Reshaping a minibinder against a bacterial DUF433 protein

The starting design is a 79-residue helical minibinder that lays its first helix across a bacterial DUF433 domain-containing protein, with two more helices and a loop lending support.

Target: MKGRFAMKARGKTVHKTDYPHIVKTEGVNGGAATIEGTRIAVWHVVGYYYELGMSVEAILLDWDYLKPAAIFSALAYYHDNKREIDKLREENSYEHWLEHHAHKAAQTSPQ

Starting binder: MSEKEKRVAYLRKKVIMLALELAFIVGDKELESILLEYVEEMDEEALERAAEVLREAIMSEPIDPKKVAKEIEEISKSQ

Structure prediction before any mutation:
């Protein structure tokens, strides 16, 4: 019934969150939390920061149109919404991909 | 691990993450396999090029998955 209270509009419906710069837009990134005005999802930022170990500065070099505040807000959103974000990461993580493809790409003597 | 080996491992992980992100955005799980078929065999230069292609695709309007897949395949074969 959640869709019953969201406006059905010809354009995409944007739902603001309690976090500046972080929105959920129907039809964008599967409705996942994203940085407003972009396709960059919170779970992407979390992956760069925690899985790749990229600094905020390094992330901004790759995505130079983002504001630092948006990155920090995405990380704050994550820590308050870990179950939601971790579910998205579970199916799209490096570790998941490695396990899914391990028997196809695996060698008996990895270098 | 040498610094070169650390760099290659980092780039491979980045390419894999970018490809997974693109496939999720497009809504096509099979795209993961297509983009990553040769990722384990890519050298440092190929990985850098692949990461750039994937990062640019995520930002593009519209996203053209077939064009991206073709570019990645050509990078893997040119090394």
């Amino acid at each position: 019934m959640k869709g019953r209270f969201a406006m059905k509009a010809r354009g995409k419906t944007v739902h603001k969150t309690d976090y500046p710069h972080i929105v959920k837009t129907e039809g964008v990134n599967g409705g996942a939390a994203t940085i407003e005005g972009t396709r960059i999802a919170v779970w992407h930022v979390v992956g760069y920061y925690y899985e790749l170990g990229m600094s905020v500065e390094a992330i901004l070099l790759d995505w130079d149109y983002l504001k630092p505040a948006a990155i920090f807000s995405a990380l704050a959103y994550y820590h308050d919404n870990k179950r939601e974000i971790d579910k998205l990461r579970e199916e799209n993580s490096y570790e998941h991909w490695l396990e899914h493809h391990a028997h196809k790409a695996a060698q008996t003597s990895p270098q | 691990m040498s610094e070169k080996e650390k760099r290659v491992a980092y780039l491979r992980k980045k390419v894999i993450m970018l490809a997974l992100e693109l496939a999720f955005i497009v809504g096509d799980k099979e795209l993961e396999s297509i983009l990553l078929e040769y990722v384990e065999e890519m050298d440092e230069e190929a990985l850098e090029r692949a990461a750039e292609v994937l990062r640019e695709a995520i930002m593009s309007e519209p996203i053209d998955p077939k064009k991206v897949a073709k570019e990645i395949e050509e990078i893997s074969k040119s090394q």

On helix 1, binder Met17, Leu18 and Glu21 cover the target's Trp43 to Leu52 stretch, while binder Lys14 forms a salt bridge with target Asp62. Helix 2 leans on target Trp97, helix 3 meets target Trp63 and Tyr65, and the following loop holds target Arg39. All structures and effects on binding described here are computed predictions, not laboratory measurements. Each trial modifies the best design so far, called the reference.

1. K14Y, R55Y and I58W together score far below the reference. The variant cannot be placed reliably on the target, so its contacts are unknown. Tyrosine cannot keep the salt bridge to target Asp62, and the new helix 3 rings may crowd target Trp63, but no single change can be blamed.

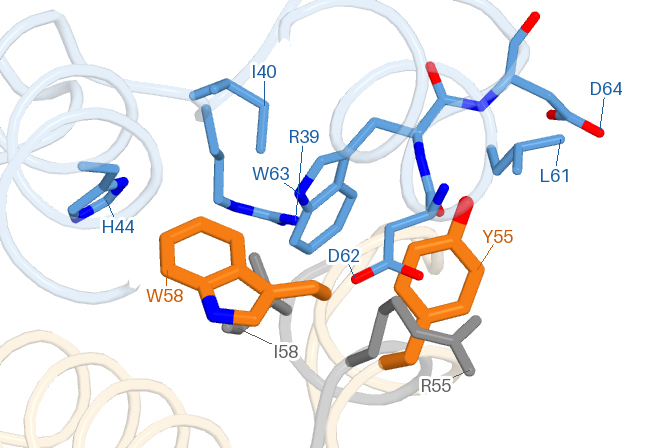
I58W and R55Y overlaid on the earlier pose near target Arg39, Asp62 and Trp63, with old side chains gray, new ones orange and target residues blue. The close-ups each come from a single predicted structure, whose polar contacts are dashed; the discussion ignores those that don't recur across predictions.

2. M59F scores below the reference. Phenylalanine keeps methionine's contacts with target Trp63 and Tyr65 and adds target Ile40, but binder Leu18 comes away from target Tyr48. The rigid ring may gain its local packing by shifting the neighboring interface.

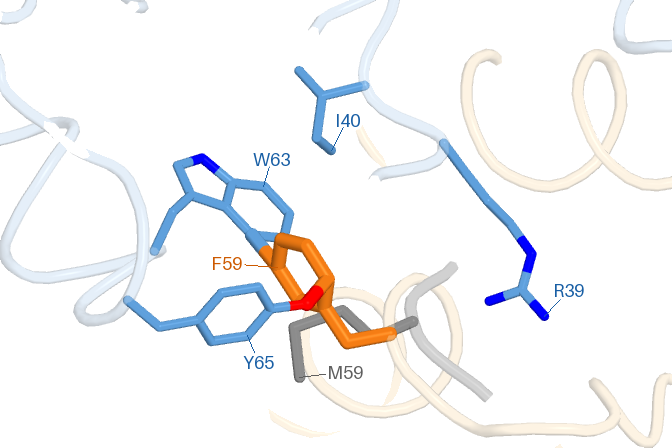
M59F beside target Ile40, Trp63 and Tyr65.

3. With K13Y and L20F, the design scores far below the reference, and its position on the target becomes uncertain. In the reference, binder Lys13 hydrogen-bonds to the backbone of target Glu51, and binder Leu20 rests against target Asn92, Ser93 and Trp97. Either aromatic replacement could disturb that fit.

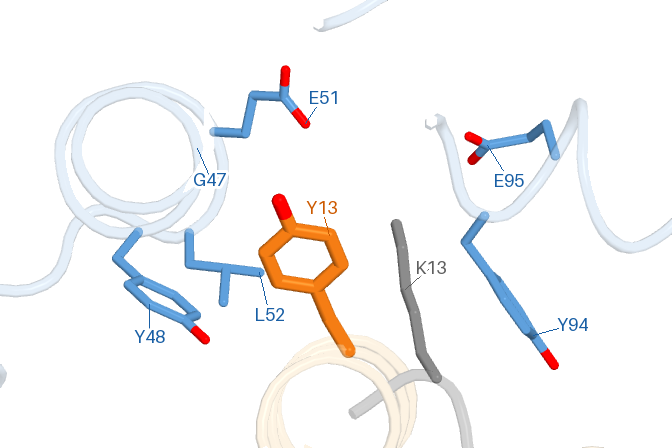
K13Y near target Glu51, Leu52 and Tyr94.

4. E21T plus F24Y scores about level with the reference. Threonine keeps the hydrogen bond to target Tyr48 and the contact with target His44, but no longer reaches target Trp43. Binder Tyr24 gains a hydrogen bond to the backbone of target Asn29 while losing target Leu88. Gains and losses may cancel, and neither change is kept.

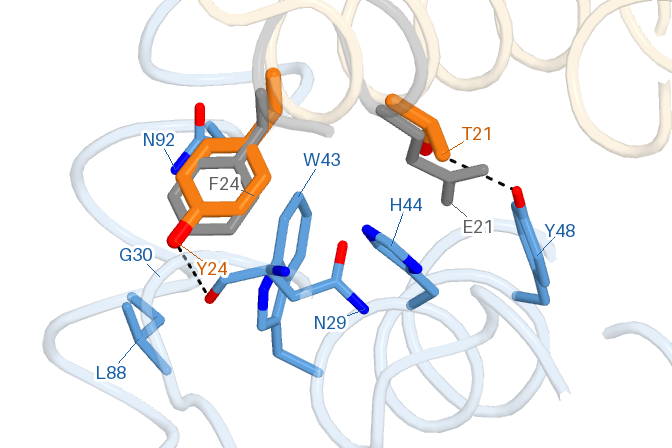
F24Y and E21T among target Asn29, Trp43, His44 and Tyr48.

5. Pairing L20F with E21D leaves the score roughly unchanged, so the reference stays. Binder Phe20 touches the same residues as leucine, while the shorter Asp21 trades some packing for a hydrogen bond to target His44. Since Phe20 is tolerated here, K13Y becomes the likelier cause of the drop in trial 3.

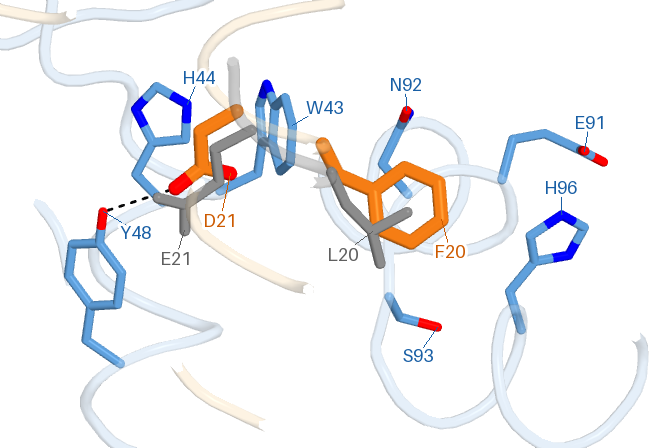
L20F and E21D with target His44, Tyr48, Asn92 and Ser93.

6. E32L scores above the reference and is carried forward. The helix 2 glutamate only grazes target Trp97, whereas leucine settles against it, and a nonpolar side chain plausibly suits the broad indole ring better than a carboxylate. Nearby contacts rearrange too: binder Ile16 and Leu20 leave that tryptophan, and binder Leu20 and Leu36 pick up target Tyr94.

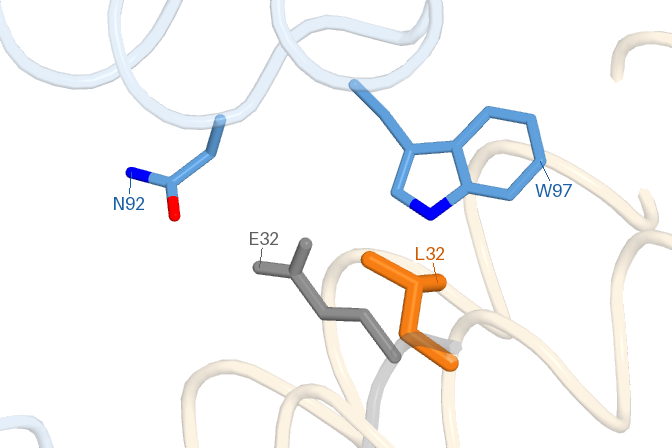
E32L near target Asn92 and Trp97.

7. M17L and P62E lift the score above the reference, and both stay. Binder Leu17 retains target Gly47 and Leu52 and exchanges target Glu51 for His44 and Tyr48, although binder Tyr10 and Lys13 lose some contact. In the loop, binder Glu62 only brushes target Arg39, where proline had no stable partner. The branched leucine may fit the target helix more snugly, but its effect is not isolated.

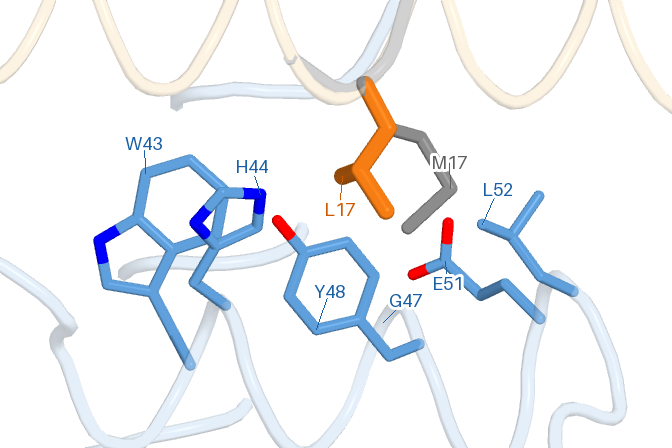
M17L against target His44, Gly47, Tyr48 and Leu52.

8. L18N with E21K scores far below the reference. Binder Asn18 gives up packing against target Trp63 for hydrogen bonds to target His44 and Tyr48, and binder Lys21 bonds to target Asn29 and the Arg39 backbone. Those bonds may not repay the cost of stripping water from polar groups, particularly with a positive charge brought near an arginine.

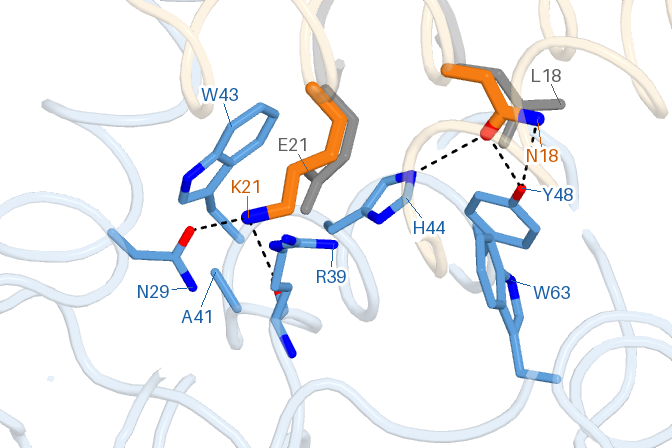
E21K and L18N among target Asn29, Arg39, His44, Tyr48 and Trp63.

9. After E40F and E62Q, the design scores below the reference. On helix 2, phenylalanine replaces a hydrogen bond to target Tyr94 with nonpolar contact, while binder Gln62 remains at the fringe of target Arg39. Losing the bond or either negative charge could be responsible.

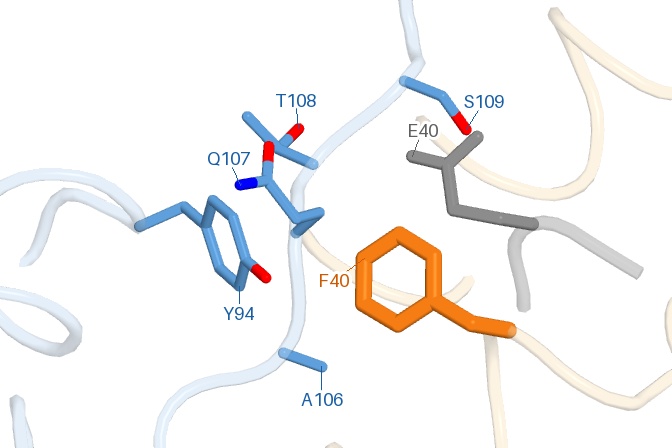
E40F near target Tyr94 and the Ala106 to Ser109 segment.

10. I16R and V39I score above the reference and become part of it. Binder Arg16 lies against target Tyr94 just as isoleucine does, and binder Ile39 has no lasting contact, so the changed residues explain little. The benefit may be indirect, as binder Tyr10 regains target Leu52 and binder Lys13 recovers its bond to the target Glu51 backbone.

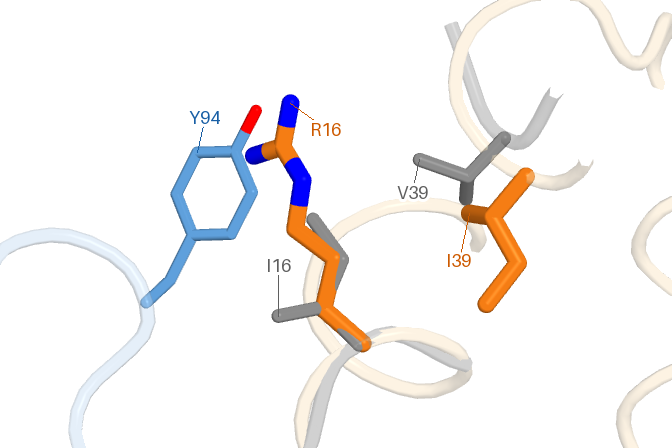
I16R and V39I with target Tyr94.

11. The combination of E21F, R55N and M59R scores above the reference, and all three are kept. Where glutamate touches only target His44, binder Phe21 also reaches target Trp43, Tyr48 and Trp63, an aromatic cluster that should suit a phenyl ring. Binder Asn55 swaps arginine's contacts around target Asp62 for hydrogen bonds to target Tyr48 and Trp63. Binder Arg59 leaves target Trp63, keeps Tyr65 and forms a salt bridge with target Asp64, despite the nearby positive charge of target Arg4. Any of these could contribute.

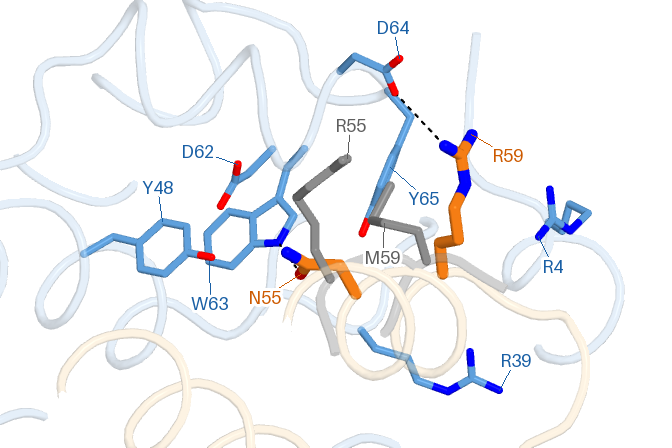
M59R and R55N among target Arg4, Tyr48, Trp63, Asp64 and Tyr65.

12. R16I, F21S and L32E score about even with the reference and are not adopted. The restored binder Ile16 and Glu32 touch target Tyr94 and Trp97, respectively. Binder Ser21 loses target Tyr48 and Trp63 but hydrogen-bonds to target His44, and binder Leu17 and Leu18 gain packing nearby. That compensation may explain why undoing earlier changes costs so little.

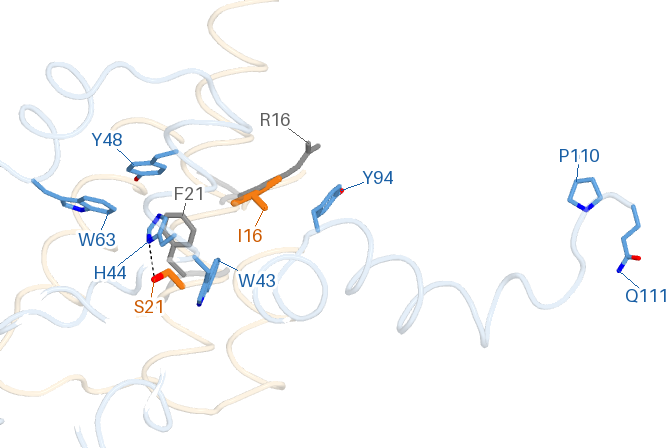
F21S and R16I with target Trp43, His44, Tyr48 and Tyr94.

13. Y10I and K14E send the score far below the reference. Binder Ile10 loses both the packing and the backbone hydrogen bond that tyrosine makes with target Leu52. Binder Glu14 puts a negative charge beside target Asp62, turning a salt bridge into likely repulsion. Both changes plausibly loosen this end of helix 1.

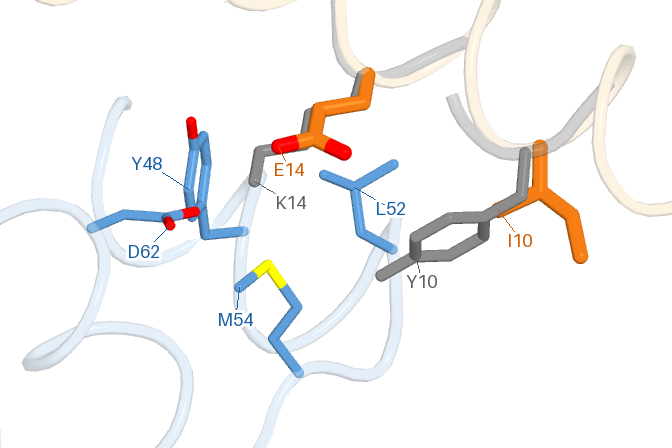
K14E and Y10I near target Leu52 and Asp62.

14. L17Y together with R59F scores far below the reference. Binder Tyr17 hydrogen-bonds to the target backbone at Trp43, His44 and Gly47, while binder Phe21 shifts off target Tyr48 and Trp63, suggesting crowding. Binder Phe59 finds hydrophobic neighbors but forfeits the salt bridge to target Asp64.

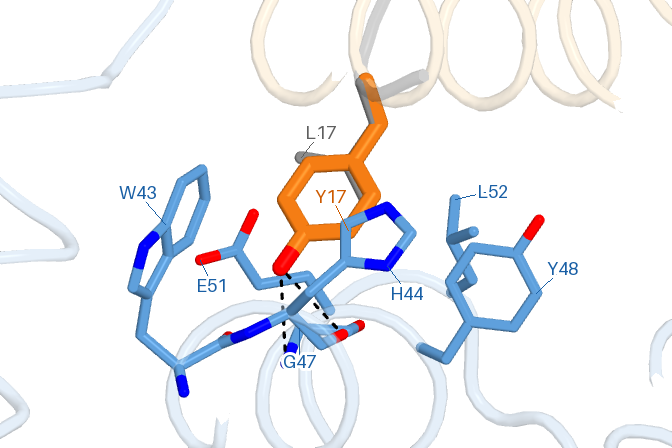
L17Y beside target Trp43, His44, Gly47 and Tyr48.

15. L17Y, now with E61D, scores below the reference. This time the tyrosine bonds to target Glu51 and lacks leucine's contact with target Leu52, while binder Lys14 and Asn55 lose target Tyr48. Binder Asp61 preserves the loop's backbone bond to target Arg39, so the bulky tyrosine is the more likely cause.

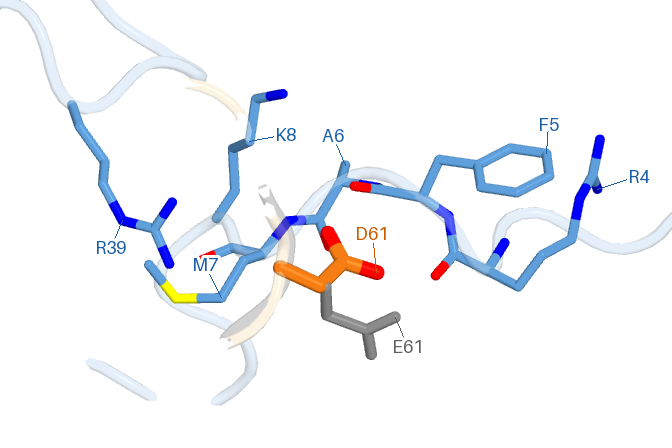
E61D near target Arg4, Lys8 and Arg39.

16. A variant carrying L18F, A57E and R59I scores far below the reference. Binder Phe18 still meets target Tyr48, though binder Lys14 no longer does, and binder Glu57, like alanine, hardly reaches target Arg39. Binder Ile59 sits against target Trp63 and Tyr65 without a salt bridge to Asp64. That is the clearest loss, but it may not account for the whole drop.

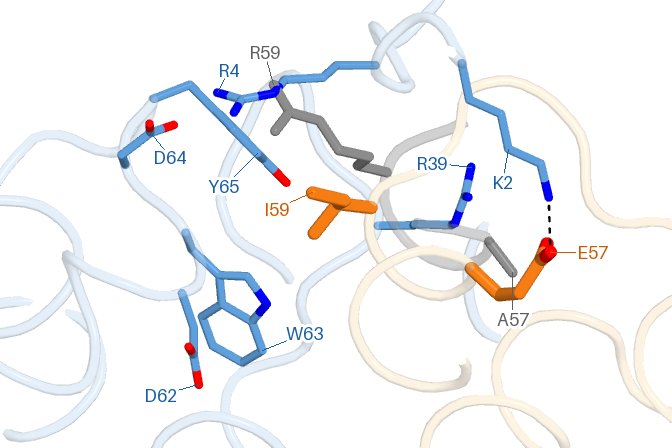
R59I and A57E with target Arg39, Trp63, Asp64 and Tyr65.

17. L17A and R59K score below the reference. Alanine gives up leucine's packing against target Gly47 and Leu52. Lysine keeps target Tyr65 but does not pair with target Asp64, which suggests that arginine's reach and shape matter as well as its charge.

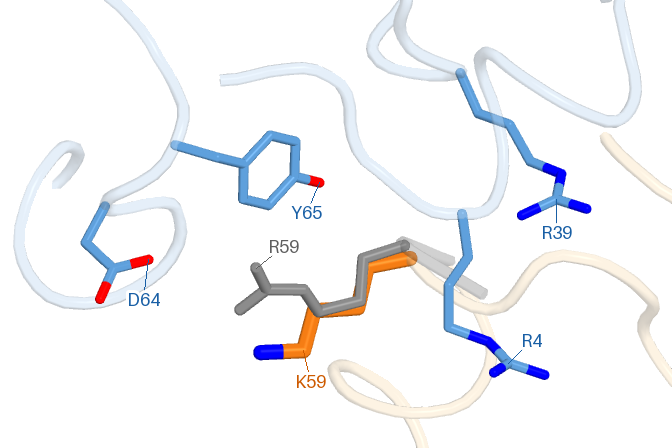
R59K near target Arg4, Asp64 and Tyr65.

18. With F21A and R59A, the score falls below the reference. Binder Ala21 keeps target Trp43 and His44 but misses Tyr48 and Trp63, and binder Ala59 retains only target Tyr65. Because a small residue at binder position 21 is tolerated in trial 12, the missing arginine may matter more, although alanine also lacks serine's hydrogen bond.

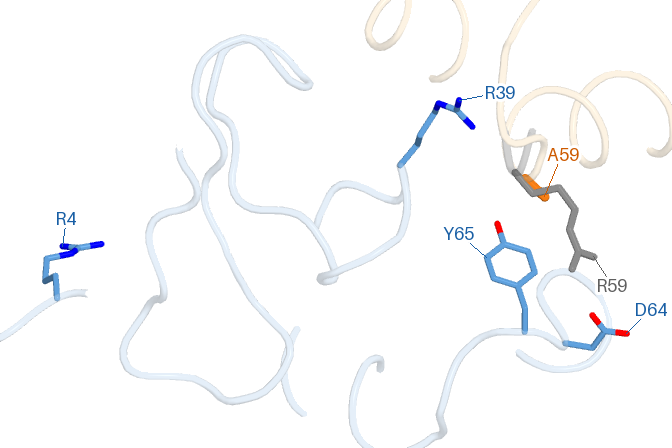
R59A near target Arg4, Asp64 and Tyr65.

The best design overall comes from trial 11. It carries I16R, M17L, E21F, E32L, V39I, R55N, M59R and P62E, scores far above the start and has a confidently predicted interface.

Final binder: MSEKEKRVAYLRKKVRLLALFLAFIVGDKELLSILLEYIEEMDEEALERAAEVLNEAIRSEEIDPKKVAKEIEEISKSQ

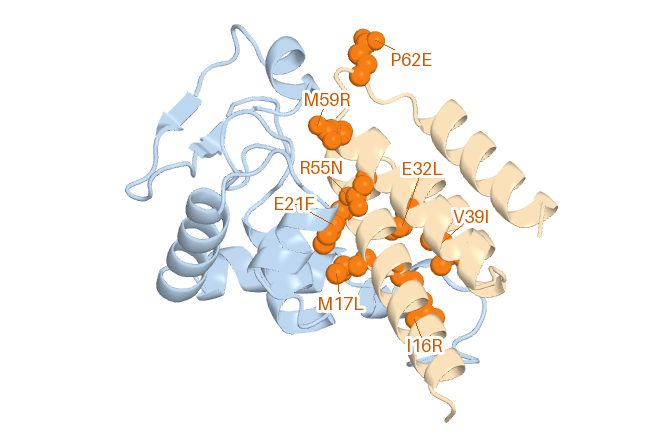
The final complex, with the target pale blue, the binder pale orange and side chains that differ from the start as orange spheres.

The predictions favor a binder whose first helix presents a nonpolar center to the target's Trp43 to Leu52 stretch, with leucines at binder positions 17 and 18 and an aromatic ring at 24. Phenylalanine at binder position 21 spans the target's aromatic cluster, though smaller hydrogen-bonding residues there hold level in combination with other changes. Toward the start of that helix, the favored binder residues are Tyr10 and Lys13, which bond to the target backbone, and Lys14, opposite target Asp62.

Elsewhere, the predictions favor binder Leu32 against target Trp97, the only gain traced to a single change. They also favor binder Asn55 bonding to target Tyr48 and Trp63, binder Arg59 paired with target Asp64, and a loop whose backbone holds target Arg39. In the final model, binder Glu56 and Glu62 add salt bridges to target Arg4 and Lys8, respectively.

The changes to avoid, mostly inferred from combinations, are tyrosine at binder position 13, tyrosine or alanine at 17, asparagine at 18 alongside lysine at 21, and replacing Lys14 or Arg59. Extra rings and hydrogen bonds tend not to improve predicted binding when they displace existing packing or charge pairs.